Designing a minibinder for the Ras-associating domain of phospholipase C epsilon

How does a small helical protein grip a surface that is both oily and charged? The target is the Ras-associating domain of Caenorhabditis elegans 1-phosphatidylinositol 4,5-bisphosphate phosphodiesterase epsilon-1. Its site mixes nonpolar side chains, which favor burial, with arginines and backbone groups, which need polar partners when they lose their water.

Target sequence: QIFVLRITGAFADETAITVHSESGSTVKTVMQQALLNAGKNADQVEEYVLIEESLPAPSGEDPIEQRVLPLNEPIMDAVACWNGSMRRFVLRKKGS

Starting binder, 69 residues: NEREEVLRLARFAKEVEENFPEPVRSTARFVEGYVEYYFRTSSPKYRREAFRELRDLARMIISEIRSQQ

Predicted structure:
């Protein structure tokens, strides 16, 4: 089965990248596809991290909950853990 | 006028949340969350974020439909 994923972050401004993922696809595979869809080279995957994050509260009362996803994690396992919460994926270049 | 427009976004997102699987449902929840924050704060920032999420949601829906064909 193919799942439609939204990846935001290190791409053109406001535009998210859509990735079609098989049920067993790893975080690494999804990151590589996102890079290719953004016109970049999949070999650059090690320069990035995929972050799962929540929606920040308006008052700043609670910090944004964030988790860096391990490359070998099946991405749909992460999605399954959302369990009705508001989560999204952000692709971000490491460091600087 | 503007408030009615934003309420329509919330109703649409709610329908999507009820009829689509993850991860589309989570994006729909983000639309609803930003709409809620707009009404709580009156900040135009949250209206802009809600519309941006809606655009992304619509793209996901189109991709979902195409992938089922």
């Amino acid at each position: 089965q193919i799942f439609v994923l939204r990846i935001t972050g290190a791409f053109a401004d406001e535009t998210a990248i859509t990735v079609h993922s098989e049920s067993g696809s790893t975080v690494k595979t999804v990151m590589q596809q996102a890079l290719l869809n953004a016109g970049k080279n999949a070999d650059q995957v090690e320069e990035y991290v995929l972050i799962e994050e929540s929606l920040p509260a308006p008052s700043g009362e609670d910090p944004i909950e964030q988790r860096v996803l391990p490359l070998n994690e099946p991405i749909m396992d992460a999605v399954a853990c959302w369990n009705g919460s508001m989560r999204r994926f952000v692709l971000r270049k490491k460091g600087s | 006028n503007e408030r009615e427009e934003v309420l329509r976004l919330a109703r649409f997102a709610k329908e999507v949340e009820e009829n689509f699987p993850e991860p589309v449902r989570s994006t729909a929840r983000f639309v609803e969350g930003y709409v809620e924050y707009y009404f709580r704060t009156s900040s135009p920032k949250y209206r802009r974020e809600a519309f941006r999420e809606l655009r992304d949601l619509a793209r996901m829906i189109i991709s979902e439909i195409r992938s089922q064909q």

Every structure and outcome here is computed, and none rests on a binding measurement. Each mutant is made from the incumbent, the best design so far, and compared with it. Residues belong to the binder unless marked as the target's.

1. What does T27->V + G33->A + S63->A do? Prediction: the mutant is much more likely to bind, by the model. In helix 2, V27 stays against target R6 without threonine's hydrogen bond, and A33 meets target M86, which glycine only grazed. In helix 3, A63 keeps serine's contact with target V4. Better nonpolar packing and alanine's preference for helices are plausible reasons, though no mutation can claim the gain alone. All three carry forward.

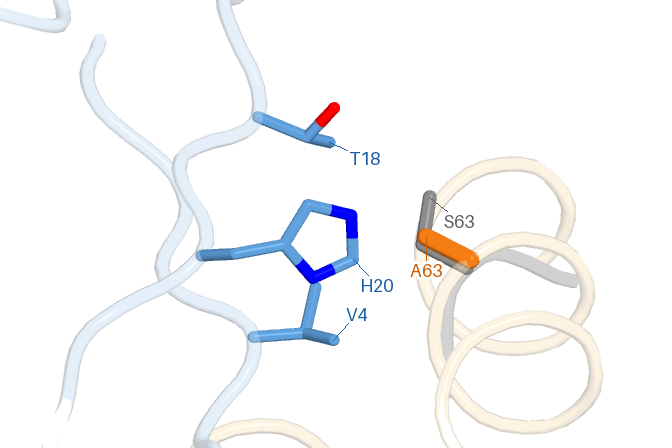
S63->A beside target V4, T18 and H20, with the old side chain gray, the new one orange and target residues blue. Throughout, dashed lines are the polar contacts of just the one model drawn; the text follows the consensus of the predictions, so the two can differ.

2. What follows from T41->D + M60->N? Prediction: binding becomes far less likely, by the model. The incumbent's M60, in helix 3, lies across target V4, L5 and R6, while T41 in helix 2 just brushes target P58. The mutant cannot be placed reliably on the target. A short, polar asparagine probably covers that strand poorly, although the added charge at 41 may also matter.

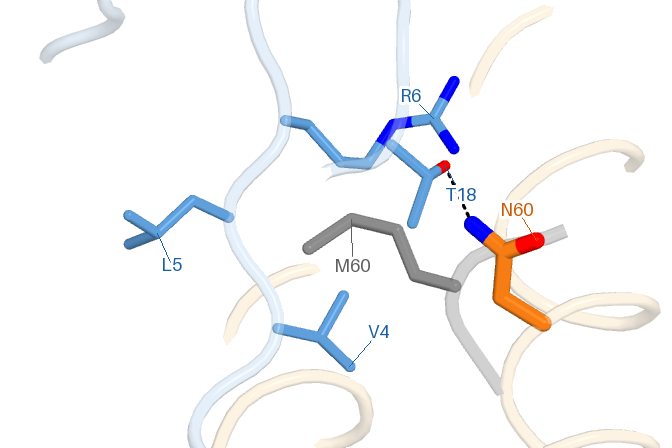
M60->N with target V4, L5, R6 and T18.

3. How does E22->M + R52->K fare? Prediction: by the model, it is less likely to bind. Loop residue 22 goes from skimming target F3 and V79 to resting on target Q1 and F3. In helix 3, lysine loses arginine's salt bridge to target E14. The binder shifts, gaining contacts near the target's N terminus while P23, S26 and V27 leave target L5, W82 and R6, respectively. The new contacts apparently do not repay the old.

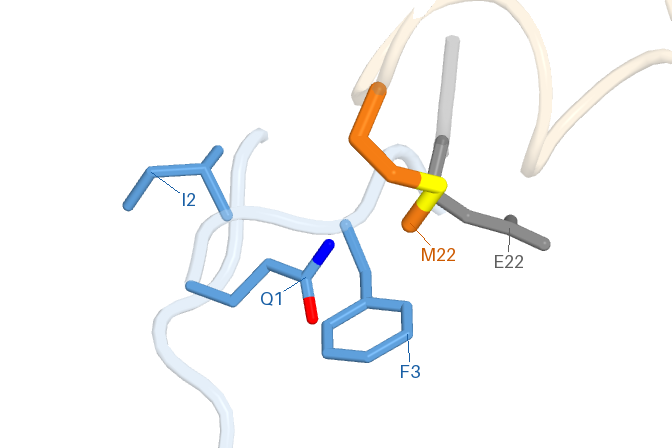
E22->M near target Q1, I2 and F3, with the old binder laid onto the new pose.

4. What about P23->K + R29->Y + F30->Y, all in helix 2? Prediction: the model makes this mutant much less likely to bind. In the incumbent, P23 touches target V4 and L5, R29 hydrogen-bonds to the backbone of target G84, and F30 sits among target L55, M86, R87 and R88. No trustworthy complex emerges for the mutant. Placing a charge and a hydroxyl at nonpolar contacts could be costly, as could losing the arginine.

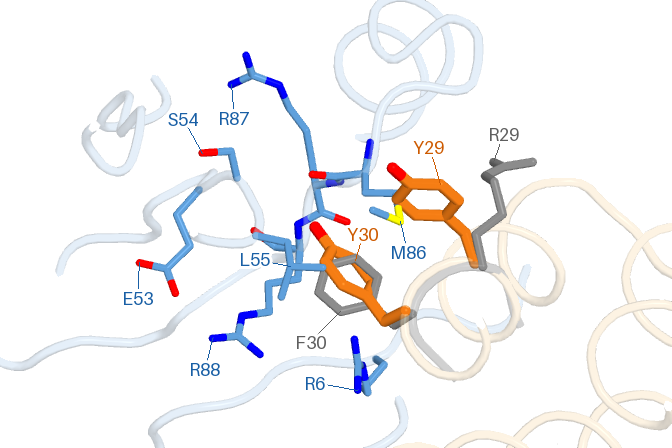
F30->Y and R29->Y laid onto the earlier pose, with target R6, E53, S54, L55, M86, R87 and R88.

5. What is the effect of V16->A + Q68->N? Prediction: this one is more likely to bind, by the model. Neither position 16 in helix 1 nor position 68 in the tail holds a steady target contact, before or after. Nearby S67 gains a hydrogen bond to target H20, but the mutated residues' own contacts do not explain the result. Both mutations join the incumbent.

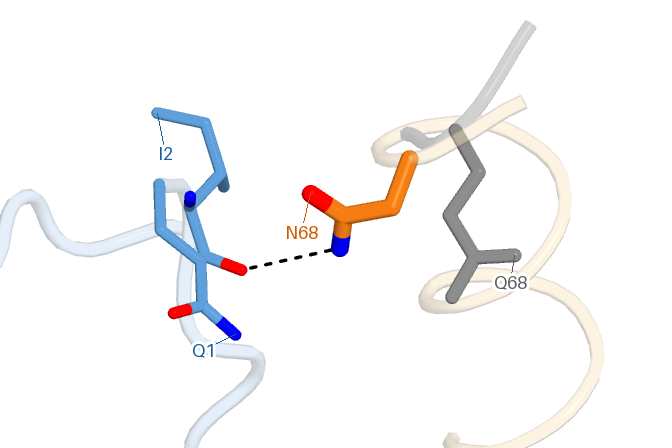
Q68->N with target Q1 and I2.

6. Where does V27->I + R29->W + A63->G lead? Prediction: to a design far less likely to bind, by the model. V27, R29 and A63 rest on target R6, M86 and V4, respectively, and where their replacements sit is uncertain. Extra bulk on helix 2 may crowd the interface, while glycine removes a contacting methyl group and may loosen helix 3.

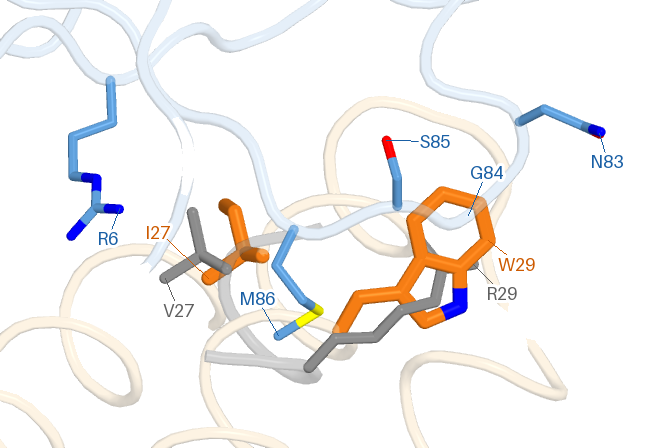
R29->W and V27->I overlaid on the earlier pose, near target R6 and N83 through M86.

7. What happens with M60->W + A63->Y + E64->L? Prediction: the modelled likelihood of binding falls sharply. The original residues gather on helix 3 around target V4, with M60 also reaching target L5 and R6. The mutant has no dependable docked arrangement. A nonpolar patch still offers limited room, and the large rings may hold the helix away from the strand.

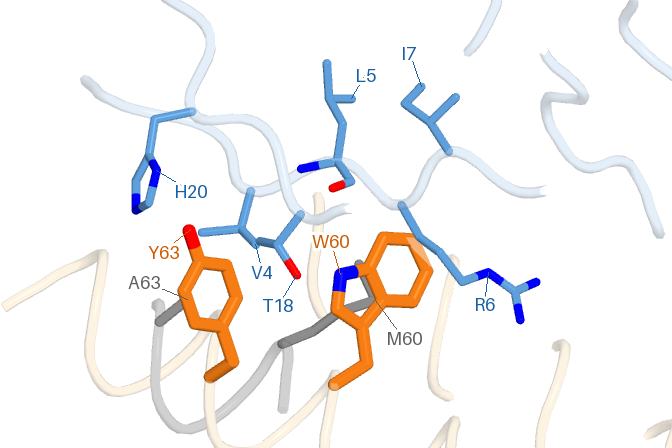
M60->W and A63->Y on the earlier pose, with target V4 through I7, T18 and H20.

8. How does V27->P + Y46->T compare? Prediction: it is much less likely to bind, by the model. V27 meets target R6, and Y46 in helix 3 leans on target P58, but the mutant's contacts cannot be assigned with confidence. Proline lacks the backbone hydrogen that a helix uses and may distort helix 2. Threonine may also fall short of the target proline.

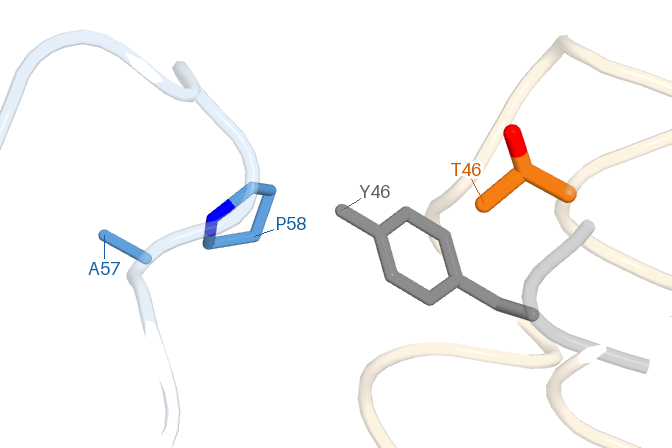
Y46->T superimposed on the earlier pose beside target A57 and P58.

9. And E22->F + M60->L? Prediction: by the model, binding is far less likely. E22 has only glancing contact with target F3 and V79, whereas M60 spans target V4 through R6. The model finds no convincing placement for the mutant. Leucine keeps the nonpolar character, so its branched shape may be the trouble, but the new ring in the loop could equally be responsible.

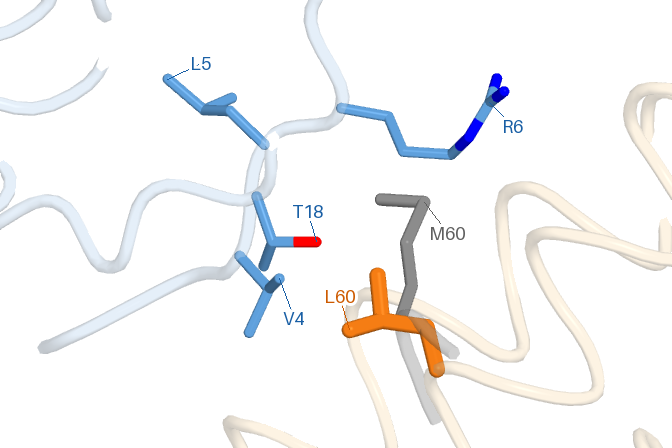
M60->L alongside target V4, L5, R6 and T18.

10. What comes of V27->A + F30->L? Prediction: a mutant much less likely to bind, according to the model. V27 and F30 lie about a turn apart and together cover target R6, L55 and M86 through R88. Shrinking both may leave a gap in the middle of the interface, though there is no reliable mutant complex to check this against.

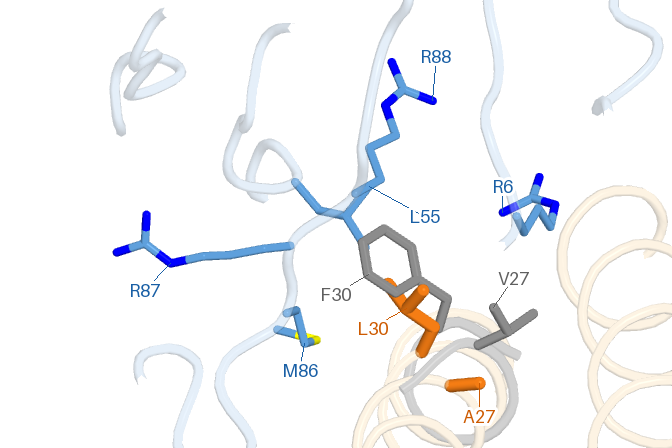
F30->L and V27->A with target R6, L55, M86, R87 and R88.

11. What does F30->M + E64->F bring? Prediction: binding is more likely, by the model. M30 keeps the ring's contacts with target L55, M86 and R87 but lets go of target R88, and F64 replaces glutamate against target V4. Elsewhere, E22 settles on target V79 and W82, and P23 also reaches that tryptophan. Meanwhile Y34 and Y37 leave target L55, and E53 loses its salt bridge to target R88. Phenylalanine plausibly suits a valine neighbor better than a charge does, and flexible methionine may let helix 2 adjust, but their shares are unknown. Both carry forward.

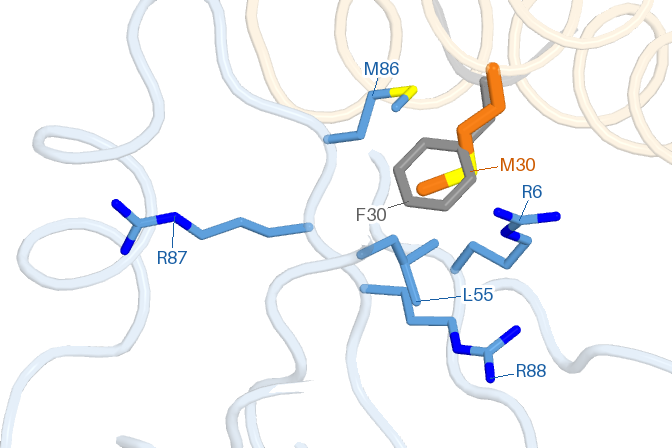
F30->M among target R6, L55, M86, R87 and R88.

12. What should we expect from P23->G + Y37->E + R59->E? Prediction: the mutant is far less likely to bind, by the model. P23 nestles against target V4, L5 and W82, Y37 lies on target P58 and S59, and R59 in helix 3 has no lasting target contact. The mutant's position is unresolved. Losing the proline and tyrosine rings probably weakens packing toward both ends of helix 2, and the added negative charge may contribute.

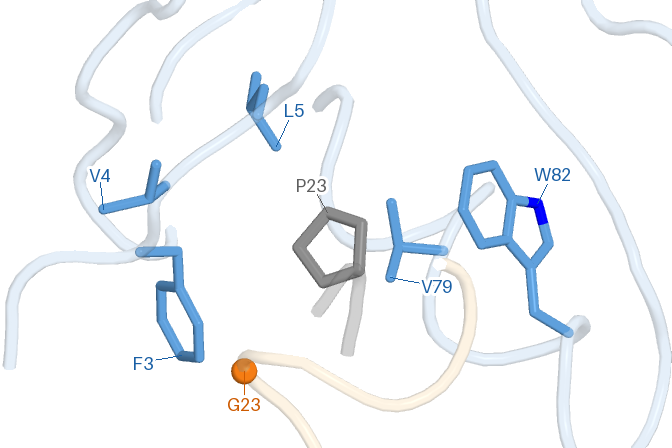
P23->G laid onto the earlier pose, with target F3, V4, L5, V79 and W82.

13. How about E22->T + V27->I? Prediction: the model rates binding as much less likely. The incumbent's E22 lies against target V79 and W82, and V27 against target R6. No credible complex is obtained for the mutant. Threonine may lack glutamate's reach, or isoleucine may overfill valine's space. Mutant 6 also contains isoleucine here, but neither case isolates it.

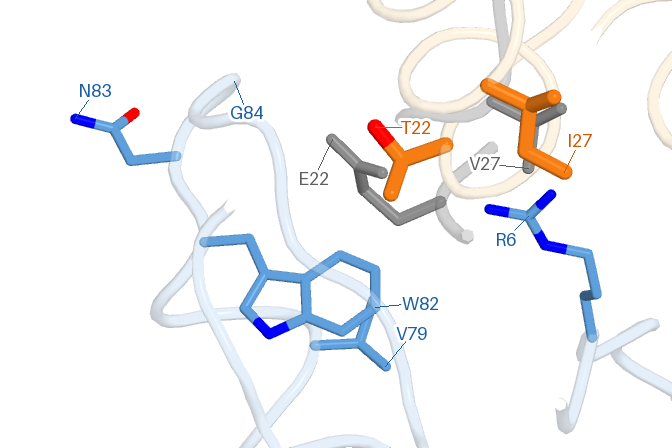
E22->T and V27->I with target R6, V79, W82, N83 and G84.

14. Where does Y38->F + S67->A leave the design? Prediction: about as likely to bind as before, by the model. Each mutation removes a hydroxyl. Position 38 in helix 2 has no steady target contact either way, and A67 in helix 3 stays on target I2 while losing the hydrogen bond to target H20. That bond therefore seems dispensable here. The incumbent stands.

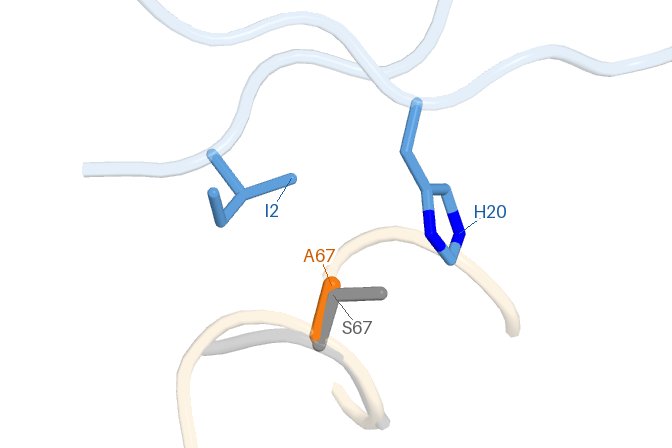
S67->A beside target I2 and H20.

15. What results from E22->M + D56->A? Prediction: by the model, this mutant is much less likely to bind. M22 preserves the contacts with target V79 and W82. A56 in helix 3 still touches target R6 but cannot form aspartate's salt bridge to it. P23 also leaves target W82, A33 leaves target P58, and R29 loses its hydrogen bond to the backbone of target S85. The missing charge pair is a reasonable suspect, although M22 also appears in the unfavorable mutant 3.

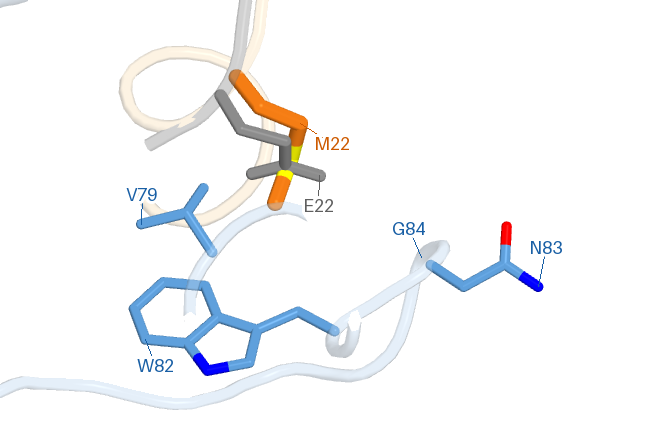
E22->M near target V79, W82, N83 and G84.

16. How does R25->G + Y37->E + S67->A turn out? Prediction: it is less likely to bind, by the model. Position 25 has no consistent target partner before or after. E37 keeps target P58 but loses target S59, and A67 touches target I2 and H20 without serine's hydrogen bond. E22 parts from target V79 and W82, and R29 loses its bond to target S85. Since mutant 14 tolerates A67, suspicion falls on glycine loosening helix 2 or on the lost tyrosine.

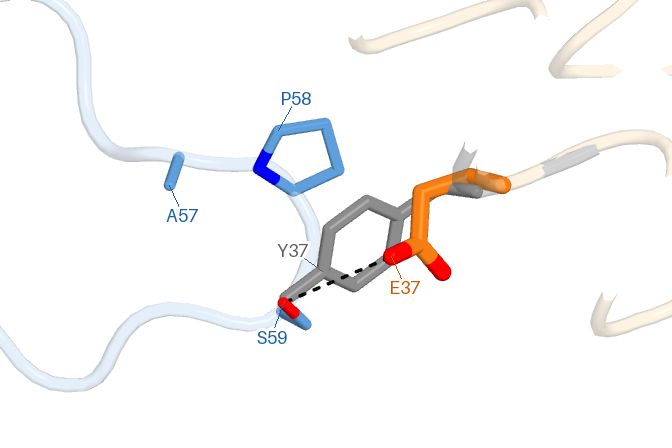
Y37->E with target A57, P58 and S59.

17. What does Y46->N + A63->M do? Prediction: the modelled chance of binding drops steeply. Y46 both rests on target P58 and hydrogen-bonds to its backbone, while A63 faces target V4. The mutant cannot be positioned with any certainty. Asparagine may be too short to replace tyrosine, and methionine too long for alanine's space.

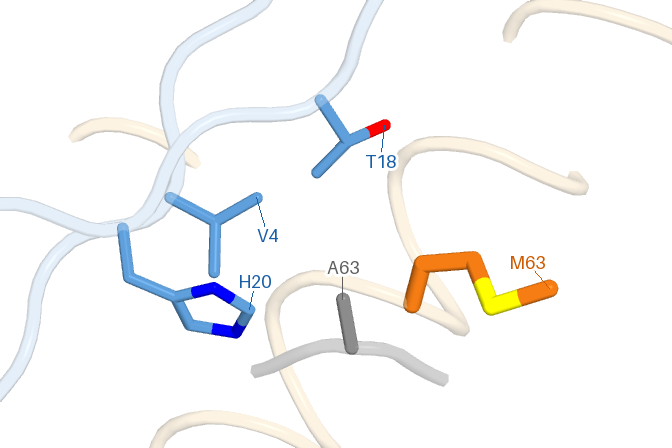
A63->M overlaid on the earlier pose, with target V4, T18 and H20.

18. What happens with R29->L + N68->D? Prediction: binding is far less likely, by the model. R29 lies along target G84 and M86 and hydrogen-bonds to the backbone of target S85, while N68 by now bonds to the backbone of target I2. No dependable arrangement is found for the mutant. Neither a leucine nor a charged aspartate side chain can donate a hydrogen bond, which may explain the loss.

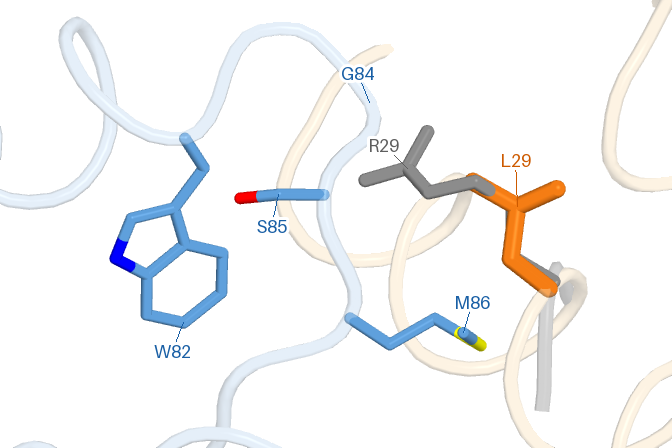
R29->L beside target W82, G84, S85 and M86.

The best design overall is mutant 11, which the model finds much more likely to bind than the start, with a confidently predicted interface. It carries V16->A + T27->V + F30->M + G33->A + S63->A + E64->F + Q68->N.

Final sequence: NEREEVLRLARFAKEAEENFPEPVRSVARMVEAYVEYYFRTSSPKYRREAFRELRDLARMIIAFIRSNQ

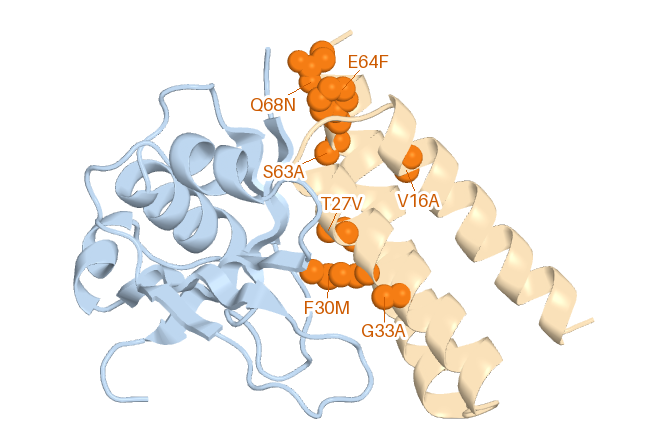
The whole final complex, with the target pale blue, the binder pale orange and side chains that differ from the start as orange spheres.

So what does this target want? The predictions favor nonpolar side chains of well-matched size. Helix 3 offers M60, a small A63 and an aromatic F64 around target V4. Helix 2 offers P23 to target V4, L5 and W82, V27 to target R6, and M30 and A33 to the surface around target M86. The rings of Y34, Y37 and Y46 cover target P58.

Around this packing, the predictions favor specific polar partners: acidic E53 and D56 for target R6, R52 for target E14, and the hydrogen-bond donors R29 and N68 for the target backbone. Glutamate remains the preferred residue at 22, against target V79 and W82.

They disfavor designs that resize V27, put bulk at 63, replace M60 or R29, remove the charge at 56, strip the rings from 23, 37 or 46, or add glycine or proline within the contacting helices. Because every mutant combines mutations, each of these preferences is an inference from how the combinations fare.